The target is XerC from *Mycobacterium*, a site-specific recombinase; the sequence shown may be only one domain of it. Enzymes of this family help separate linked chromosome copies before a bacterial cell divides.

Target: MLVPEESRIAAAQSYIDALVSHDGDSVPFAARCTRVEQGIKNGFSGNHLRRSMNRGPQYRFLVDTTPPDYRVDGDLVHAAYTVLTKAAFGARRLAARVNETFVIPGESSSGKAEIHHIKVRFQPFIQQRR

The binder is a minibinder of 85 residues with two long helices joined by a short loop.

Starting binder: MSERERRREEEMDAMIYQPGLLEFFEEALELLIEFEERGDDSEDAERELNRRLRRLFAASMEKARRAIAANRERAEREERRRRRR

This is the structural model for those sequences.
């Protein structure tokens, strides 16, 4: 069954929302979903990713994101956005430019969007708050 | 829940903590405090801050890489011991 492009983008958006809400249970991870961040495999299953988002202290530093720019290419959903952190003092804040690719197949037996792999690269930068 | 399932979950939970990334956020905050207290808004200060941030990030990602590799090696040793018993 075909999976609508809108549903695949919504699945990716649910993951990005969970970076801030820390509600990993709302994200449609496939059971065998894996994640690579900065070339480091750090997500090993859907259940591990849910627990990581629910409990991982590194996510407590993330306070907001800009609306992502999405591009769809076959089974891939690409998202580009900025994440803002609570590491801030005076006129400056630590932020990151994020380029994230989700494997969310355009066909499935259920017709529902599921995330099967996440690849992310980000580049930290200093944002001026003035 | 069985003891085996509980132990497996505890091993998986040990891998949700990413000291390299968490440490990076904390050290970056200290760097922001340092530069704010200097009071120097010059282009030279901004270039120095960015240079130090990039170095800090690279070091933190290398630490994260080592921590993940160490956890995988420990898990592999534990599996080998179970197979011998």
């Amino acid at each position: 069954m075909l999976v609508p492009e809108e549903s695949r983008i919504a699945a990716a958006q649910s993951y990005i929302d969970a970076l801030v809400s820390h509600d990993g249970d709302s994200v449609p991870f496939a059971a065998r979903c894996t994640r690579v961040e900065q070339g480091i495999k750090n997500g090993f299953s859907g259940n591990h990713l849910r627990r990581s988002m629910n409990r991982g202290p590194q996510y407590r530093f993330l306070v907001d994101t800009t609306p992502p720019d999405y591009r769809v290419d076959g089974d891939l959903v690409h998202a580009a956005y900025t994440v803002l952190t609570k590491a801030a003092f005076g006129a400056r804040r630590l932020a990151a430019r994020v380029n994230e690719t989700f494997v969310i197949p355009g066909e499935s037996s259920s017709g529902k969007a599921e995330i099967h792999h996440i690849k992310v690269r980000f580049q930290p930068f200093i944002q001026q708050r003035r | 829940m069985s003891e085996r399932e509980r132990r497996r979950e505890e091993e998986m939970d040990a891998m949700i903590y990413q000291p390299g990334l968490l440490e990076f956020f904390e050290e970056a905050l200290e760097l922001l405090i340092e530069f704010e207290e200097r009071g120097d808004d010059s282009e030279d200060a901004e270039r120095e801050l960015n240079r130090r941030l990039r170095r800090l990030f690279a070091a933190s990602m290398e630490k994260a890489r080592r921590a993940i590799a160490a956890n995988r090696e420990r898990a592999e040793r534990e599996e080998r011991r179970r197979r011998r018993r």

The modelled site on the target mixes three surfaces. Helices supplied H48, R51, P57, Q58 and F61. Strands supplied E37, I40, K41, N42, R92, L94, F122, P124, F125, I126 and Q128. Loops added Q38, F44, G56 and the run from A87 to A91. The site is therefore largely apolar, with basic residues around it.

Structures and binding outcomes alike were computed from predicted interfaces; nothing here has been measured. Each candidate was compared with the incumbent, the best design so far. Swapped residues always belong to the binder.

## Candidate 1: L22Q, F24Y, E26D, I33M

All four swaps lay on helix 1. In the incumbent, L22 sat against the target's P57 and F61, F24 against L94 and P124, E26 against F61, and I33 against F89.

The modelled interface deteriorated sharply, so the incumbent stayed. Q22 kept F61 but lost P57, and D26 lost its contact. Y24 and M33 held theirs. A likely contributor is the polar glutamine, a poor match for proline and phenylalanine.

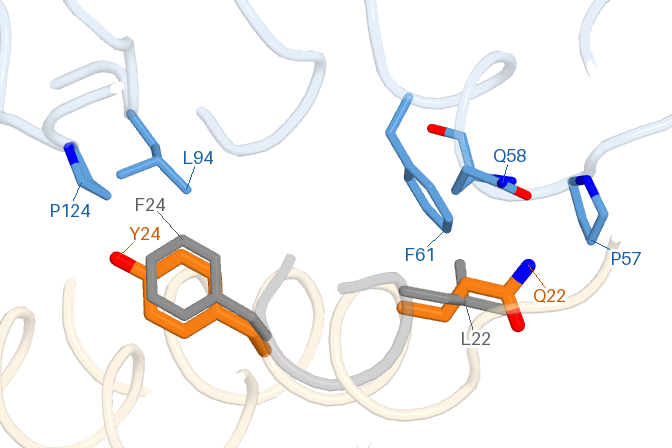
Close-up of L22Q and F24Y near the target's P57, Q58, F61, L94 and P124, with the old side chains in gray, the new ones in orange and the target in blue. In every panel, a dashed line is a polar contact in that particular model; the description keeps to bonds found in a majority of the models.

## Candidate 2: M12S, M15Q, E36D

M12 had touched the target's H48, and M15 its F44. E36, at the far end of helix 1, lay against F89 and G90 and formed a salt bridge with R92.

Predicted affinity was essentially unchanged, and the incumbent was kept. S12 lost its contact, while Q15 made a backbone H-bond to H48. D36 kept only F89, perhaps because aspartate is shorter than glutamate. As a set, the lost contacts seemed dispensable.

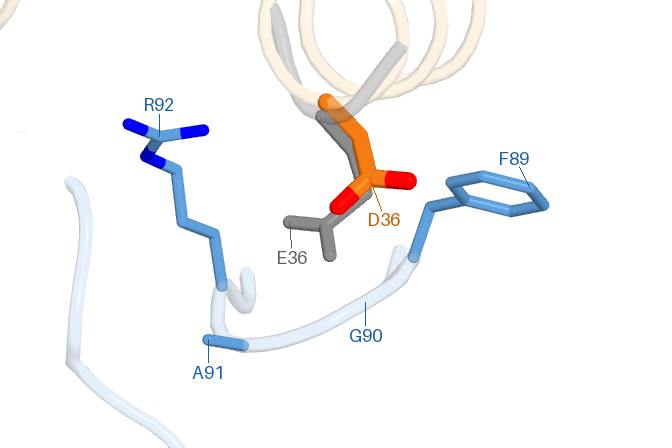
Close-up of E36D beside the target's F89, G90, A91 and R92.

## Candidate 3: M12S, L22Q, L32A

M12 and L22 held the contacts already described. L32, also on helix 1, was a broader anchor, reaching the target's A88, R92, R93 and I126.

This candidate was predicted to bind much more weakly, and the incumbent stood. All three new residues did little more than graze the target: S12 at H48, Q22 at P57 and A32 at I126. Alanine is much smaller than leucine, which probably explains the thinner contact at position 32. The bundle does not separate that loss from the one at L22.

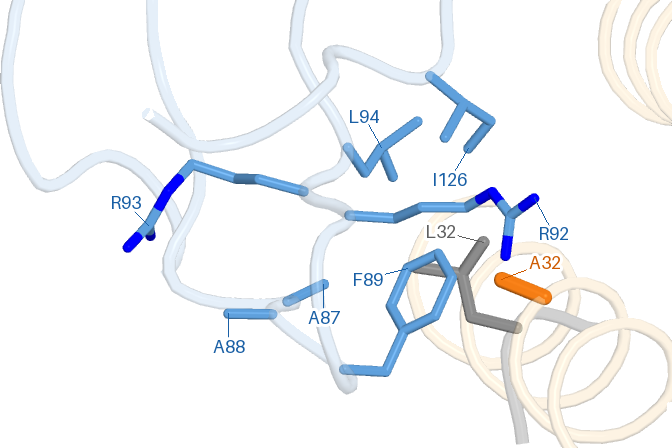
Close-up of L32A among the target's A87, A88, F89, R92, R93, L94 and I126.

## Candidate 4: I16L, Y17W, L32E

I16 had rested on the target's S52 and R55, with a backbone H-bond to Q58. Y17 had touched P57, and L32 filled the patch described above.

The swaps were predicted to destabilize the complex, and the incumbent remained. L16 lost its contacts. W17 moved to Q38 and I40 and gained an H-bond to E37. E32 stayed near R92, R93 and I126 and gained an H-bond to the backbone of L94. Opposite charges should have suited the arginines, so the cost may lie in placing a carboxylate against apolar I126.

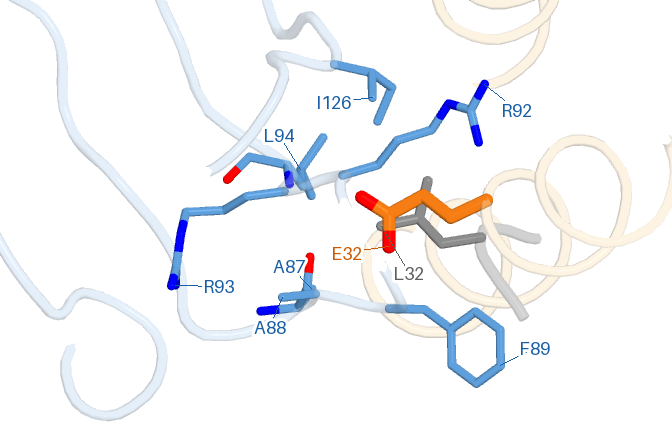
Close-up of L32E among the target's A87, A88, F89, R92, R93, L94 and I126.

## Candidate 5: L22F, E26V, L49I, R65F

L22 had faced the target's P57 and F61, and E26 had faced F61. On helix 2, L49 had covered R92 and I126, and R65 had lain on I40.

The model showed no real change in binding, so none of these swaps was adopted. F22 kept F61, I49 kept I126 and F65 kept I40, while V26 lost its contact. Positions 22 and 49 remained apolar, which may be why the exchange was tolerated.

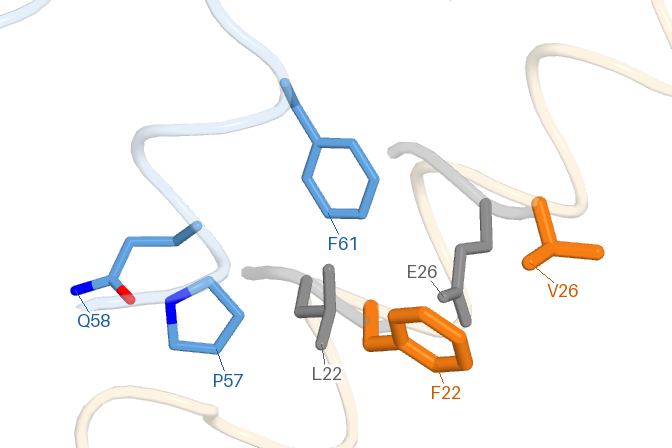
Close-up of L22F and E26V near the target's P57, Q58 and F61.

## Candidate 6: L21G, F35M, I68F

L21 had packed against the target's Q58 and F122. F35 only grazed R92, and I68, late in helix 2, sat on I40.

The candidate was expected to have reduced affinity, and the incumbent held. G21 made no contact, M35 still grazed R92, and F68 kept I40 while adding N42. Glycine has no side chain to replace leucine's, a plausible cause that the extra contact at position 68 did not offset.

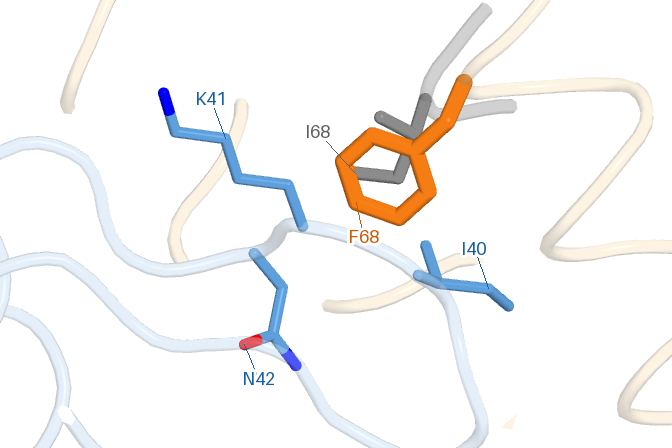
Close-up of I68F beside the target's I40, K41 and N42.

## Candidate 7: E26P, L49T, F57N, A64I

E26 and L49 had the contacts given earlier. F57, on helix 2, had covered the target's Q38, F122 and P124, while A64 brushed I40.

The modelled interface deteriorated by a wide margin, leaving the incumbent in place. P26 and I64 made no contact, and T49 only skimmed I126. N57 still reached F122 and P124 but lost Q38. One likely factor is polar asparagine taking phenylalanine's place on an apolar patch.

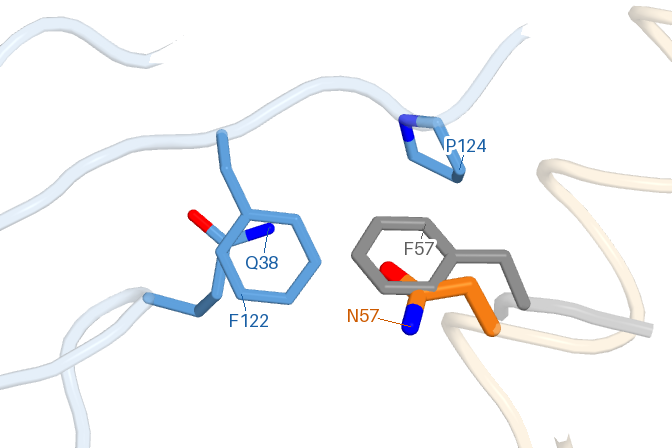
Close-up of F57N beside the target's Q38, F122 and P124.

## Candidate 8: I33D, F35W, E36W

These neighbors lay near the end of helix 1. I33 had touched the target's F89, F35 had grazed R92, and E36 had joined F89 and G90 to its salt bridge with R92.

Binding was predicted to weaken greatly, and the incumbent was retained. D33 lost F89. W35 gained F89 and a firmer contact with R92, while W36 kept F89 but lost the salt bridge. A charged aspartate is a poor partner for an aromatic ring, which may account for part of the damage.

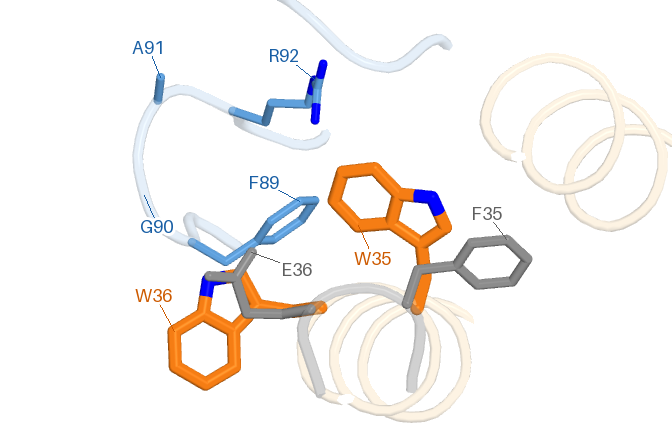
Close-up of E36W and F35W beside the target's F89, G90, A91 and R92.

## Candidate 9: F35Q, E46Y, N50K

F35 had grazed the target's R92. On helix 2, E46 had formed a salt bridge with R92, and N50 had skimmed I126.

Predicted binding stayed level, and the incumbent was not replaced. Q35 and K50 kept their marginal contacts. Y46 gave up the salt bridge but lay against I126, an apolar contact that may have compensated.

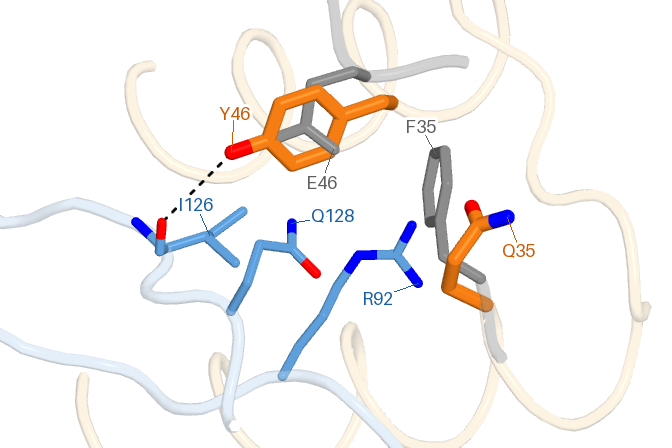
Close-up of E46Y and F35Q near the target's R92, I126 and Q128.

## Candidate 10: I16M, E36R, D40M, N50S

I16 and E36 had the contacts described above. D40, in the loop, had grazed the target's R92, and N50 had skimmed I126.

The complex was predicted to be about as stable as before, and the incumbent stayed. M16 kept R55 and made a backbone H-bond to S52. R36 kept F89, M40 made a backbone H-bond to R92, and S50 lost contact. R36 put like charge near R92, yet the binder's acidic D41 and E46 may have cushioned the change.

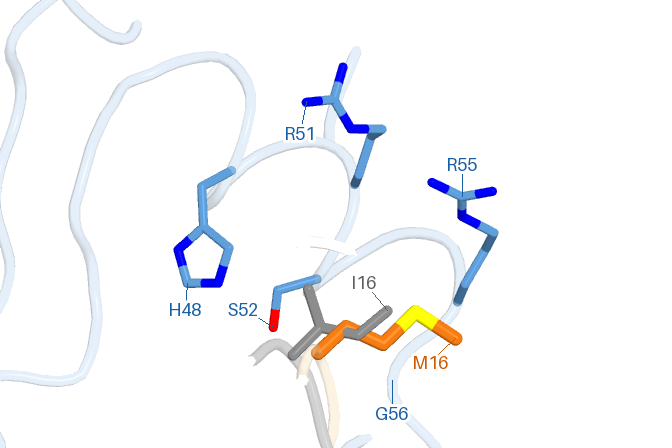
Close-up of I16M near the target's H48, R51, S52, R55 and G56.

## Candidate 11: F24W, E26L, L29I, I33D

F24 had covered the target's L94 and P124, E26 had touched F61, L29 had sat on A87 and A88, and I33 had met F89.

This set was predicted to destabilize the complex severely, so the incumbent stood. W24 kept both contacts, L26 made none, and I29 exchanged A88 for F89. D33 remained against F89, so contact alone does not explain the result. Charge against an aromatic ring is again a reasonable suspect.

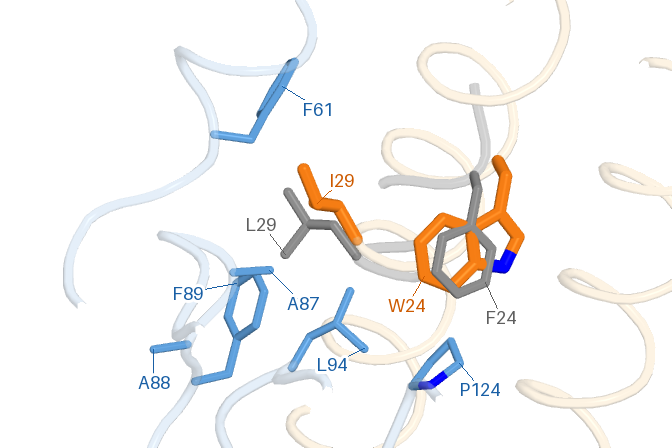
Close-up of L29I and F24W near the target's F61, A87, A88, F89, L94 and P124.

## Candidate 12: L21E, E36T, R65E

L21 had packed on the target's Q58 and F122, E36 had served F89, G90 and R92, and R65 had rested on I40.

Weaker binding was predicted, and the incumbent was kept. T36 retained F89 and replaced the salt bridge with an H-bond to R92, while E65 still touched I40. E21 ended up close to the target's E37, where repulsion between like charges probably hurt.

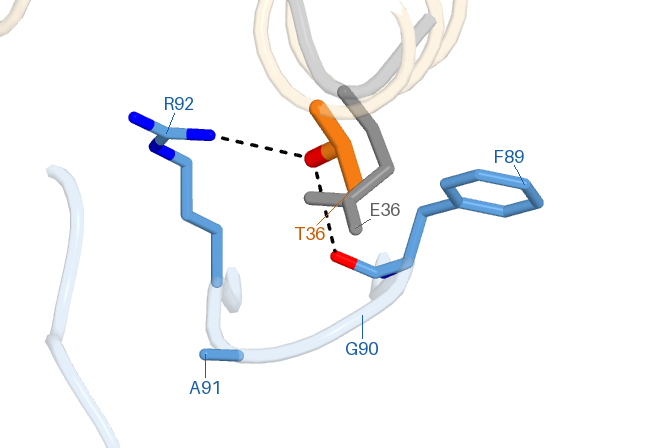
Close-up of E36T beside the target's F89, G90, A91 and R92.

## Candidate 13: E36W, D41W, L53H, R65Y

E36 and the loop's D41 had both formed salt bridges with the target's R92. L53, on helix 2, had covered L94, P124, F125 and I126, and R65 had touched I40.

The modelled interface became far worse, and the incumbent survived. W36 kept F89, W41 kept R92, and Y65 added Q38 to I40. H53 lost L94 and P124. Histidine is more polar than leucine and suits this apolar patch less well, though the bundle leaves its share uncertain.

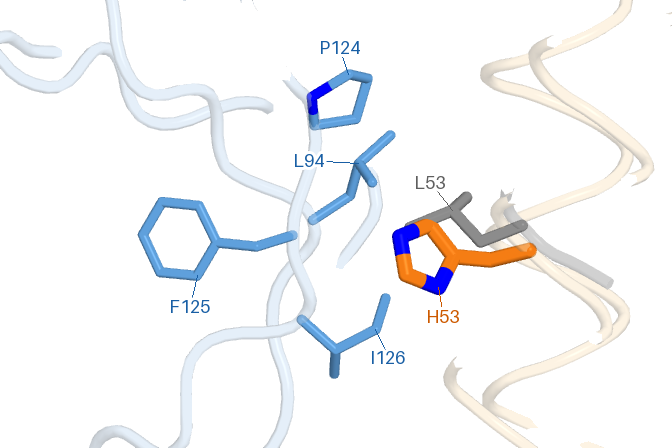
Close-up of L53H among the target's L94, P124, F125 and I126.

## Candidate 14: E10D, M12A, F25V

E10 had made no steady contact. M12 had touched the target's H48, and F25 had covered Q58, F61 and L94.

The modelled interface improved, and all three swaps were carried into a new incumbent. D10 reached the target's K41 and F44 and formed a salt bridge with K41. A12 made no contact, and V25 kept F61 and L94. The new pairing of opposite charges may have helped, but D13 lost its salt bridges to R51 and R55, so the contacts explain the gain only in part.

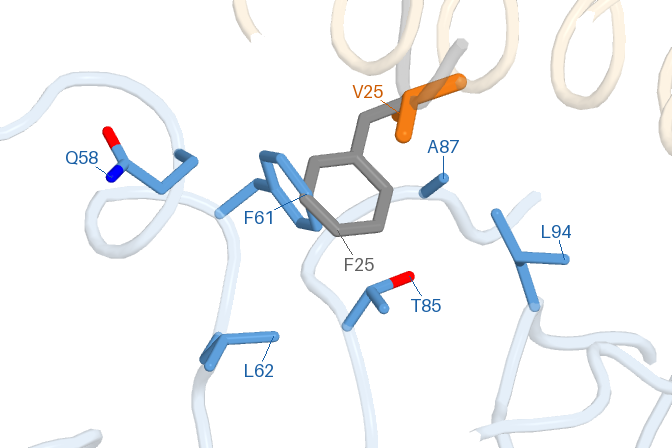
Close-up of F25V near the target's Q58, F61, L62, T85, A87 and L94.

## Candidate 15: L32I, D41G, A75M

In the new incumbent, L32 still covered the target's A88, R92, R93 and I126. D41 now only grazed R92, and A75 lay away from the target.

Affinity was expected to fall, and the incumbent stayed. I32 lost A88 but gained F89 and L94, while G41 and M75 made no contact. The listed contacts do not account for the decline: isoleucine is as apolar as leucine and touched more residues.

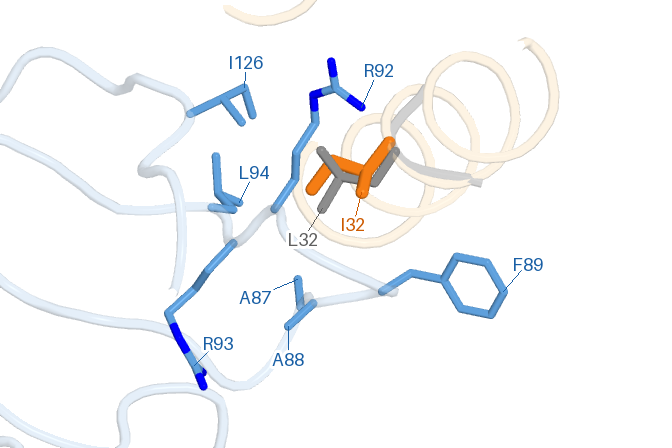
Close-up of L32I among the target's A87, A88, F89, R92, R93, L94 and I126.

## Candidate 16: D10W, A14L, I68W

D10 had held the target's K41 and F44, A14 had touched N42 and F44, and I68 had rested on I40.

The candidate was predicted to bind far more weakly, so the incumbent held. W10 and L14 lost their contacts, while W68 spread over I40, K41 and F44. The binder's whole pose shifted, perhaps because the larger side chains no longer fitted the old arrangement.

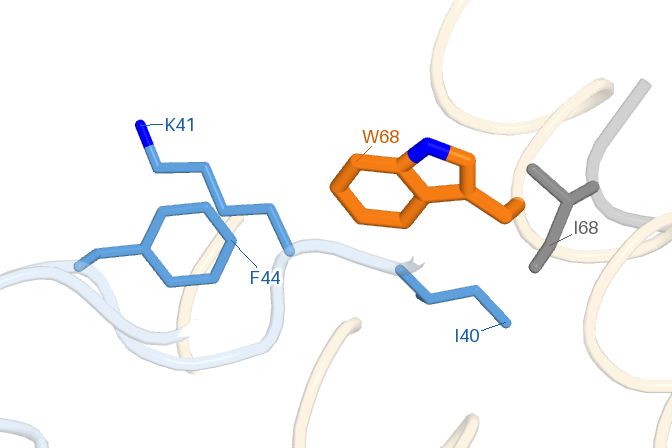
Close-up of I68W beside the target's I40, K41 and F44.

## Candidate 17: S2T, P19A, F57L, R65N

S2, P19 and R65 had no steady contact in the incumbent. F57 lay against the target's F122 and P124.

These swaps were predicted to strengthen binding, and all four were carried forward in a new incumbent. L57 kept F122 and P124, and N65 touched I40. T2 and A19 remained clear of the target. Elsewhere, E11 gained a salt bridge with R51. Proline disrupts helices and alanine favors them, so P19A may have steadied helix 1, although nothing isolates its effect.

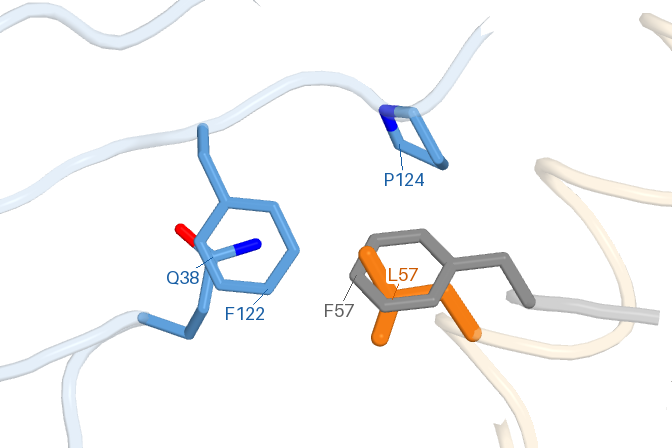
Close-up of F57L beside the target's Q38, F122 and P124.

## Candidate 18: L22Q, L32Q, D40N

L22 now sat on the target's P57 and Q58, and L32 on A88, R92 and I126. D40 made a backbone H-bond to R92.

The complex was predicted to be less stable, and the incumbent remained. Q22 lost its contacts, and N40 merely grazed R92. Q32 kept I126 and gained an H-bond to the backbone of A87. That bond apparently did not repay the exchange of apolar leucines for polar glutamines.

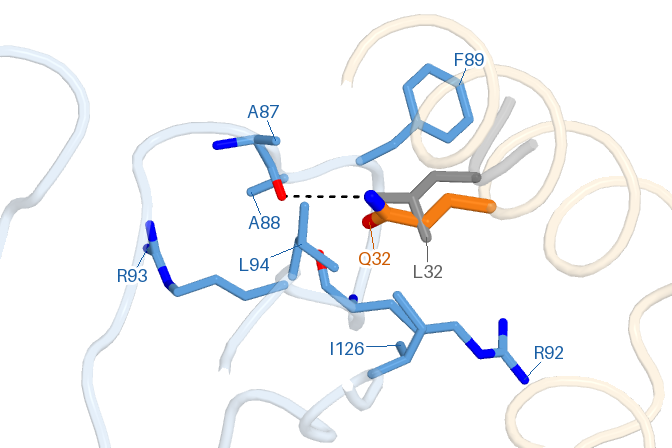
Close-up of L32Q among the target's A87, A88, F89, R92, R93, L94 and I126.

## The overall best

The best design was candidate 17, predicted to bind more tightly than the starting binder. It combined E10D, M12A and F25V with S2T, P19A, F57L and R65N.

Final binder: MTERERRREDEADAMIYQAGLLEFVEEALELLIEFEERGDDSEDAERELNRRLRRLLAASMEKANRAIAANRERAEREERRRRRR

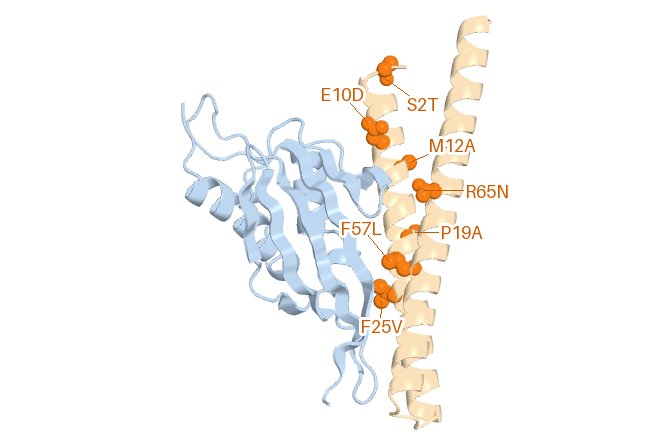
The whole final complex, with the target in pale blue, the binder in pale orange and the side chains that differ from the start as orange spheres.

## What this target wants from a binder

The predictions favor an apolar core along both helices. On helix 1, L21, L22, L32 and I33 faced the target's Q58, P57, I126 and F89. Polar or charged replacements at these positions appeared only in candidates that fell behind, as did glycine at 21 and alanine at 32. Phenylalanine at 22 was tolerated within its set. Leucine looked best at 32, since even isoleucine came in a weaker set. On helix 2, the predictions favor leucine at 53, against L94, F125 and I126, and leucine at 57, against F122 and P124. Histidine at 53 and asparagine at 57 both came in much weaker sets.

Size needs restraint. Tryptophan at 24, 36 or 68 appeared only in losing sets, whereas valine at 25 and alanine at 12 belonged to an improved one.

Acidic side chains suit the basic rim: E11 met R51, while E36 and E46 met R92. No single salt bridge looked indispensable, because sets containing E36R or E46Y held level. An acid at 21, however, risks repulsion from the target's E37.

Position 65 was more permissive, with asparagine in the best design and phenylalanine in a neutral set. Because every candidate combined several swaps, these are leanings rather than proven single-residue effects. The next useful test would be to make the key swaps one at a time.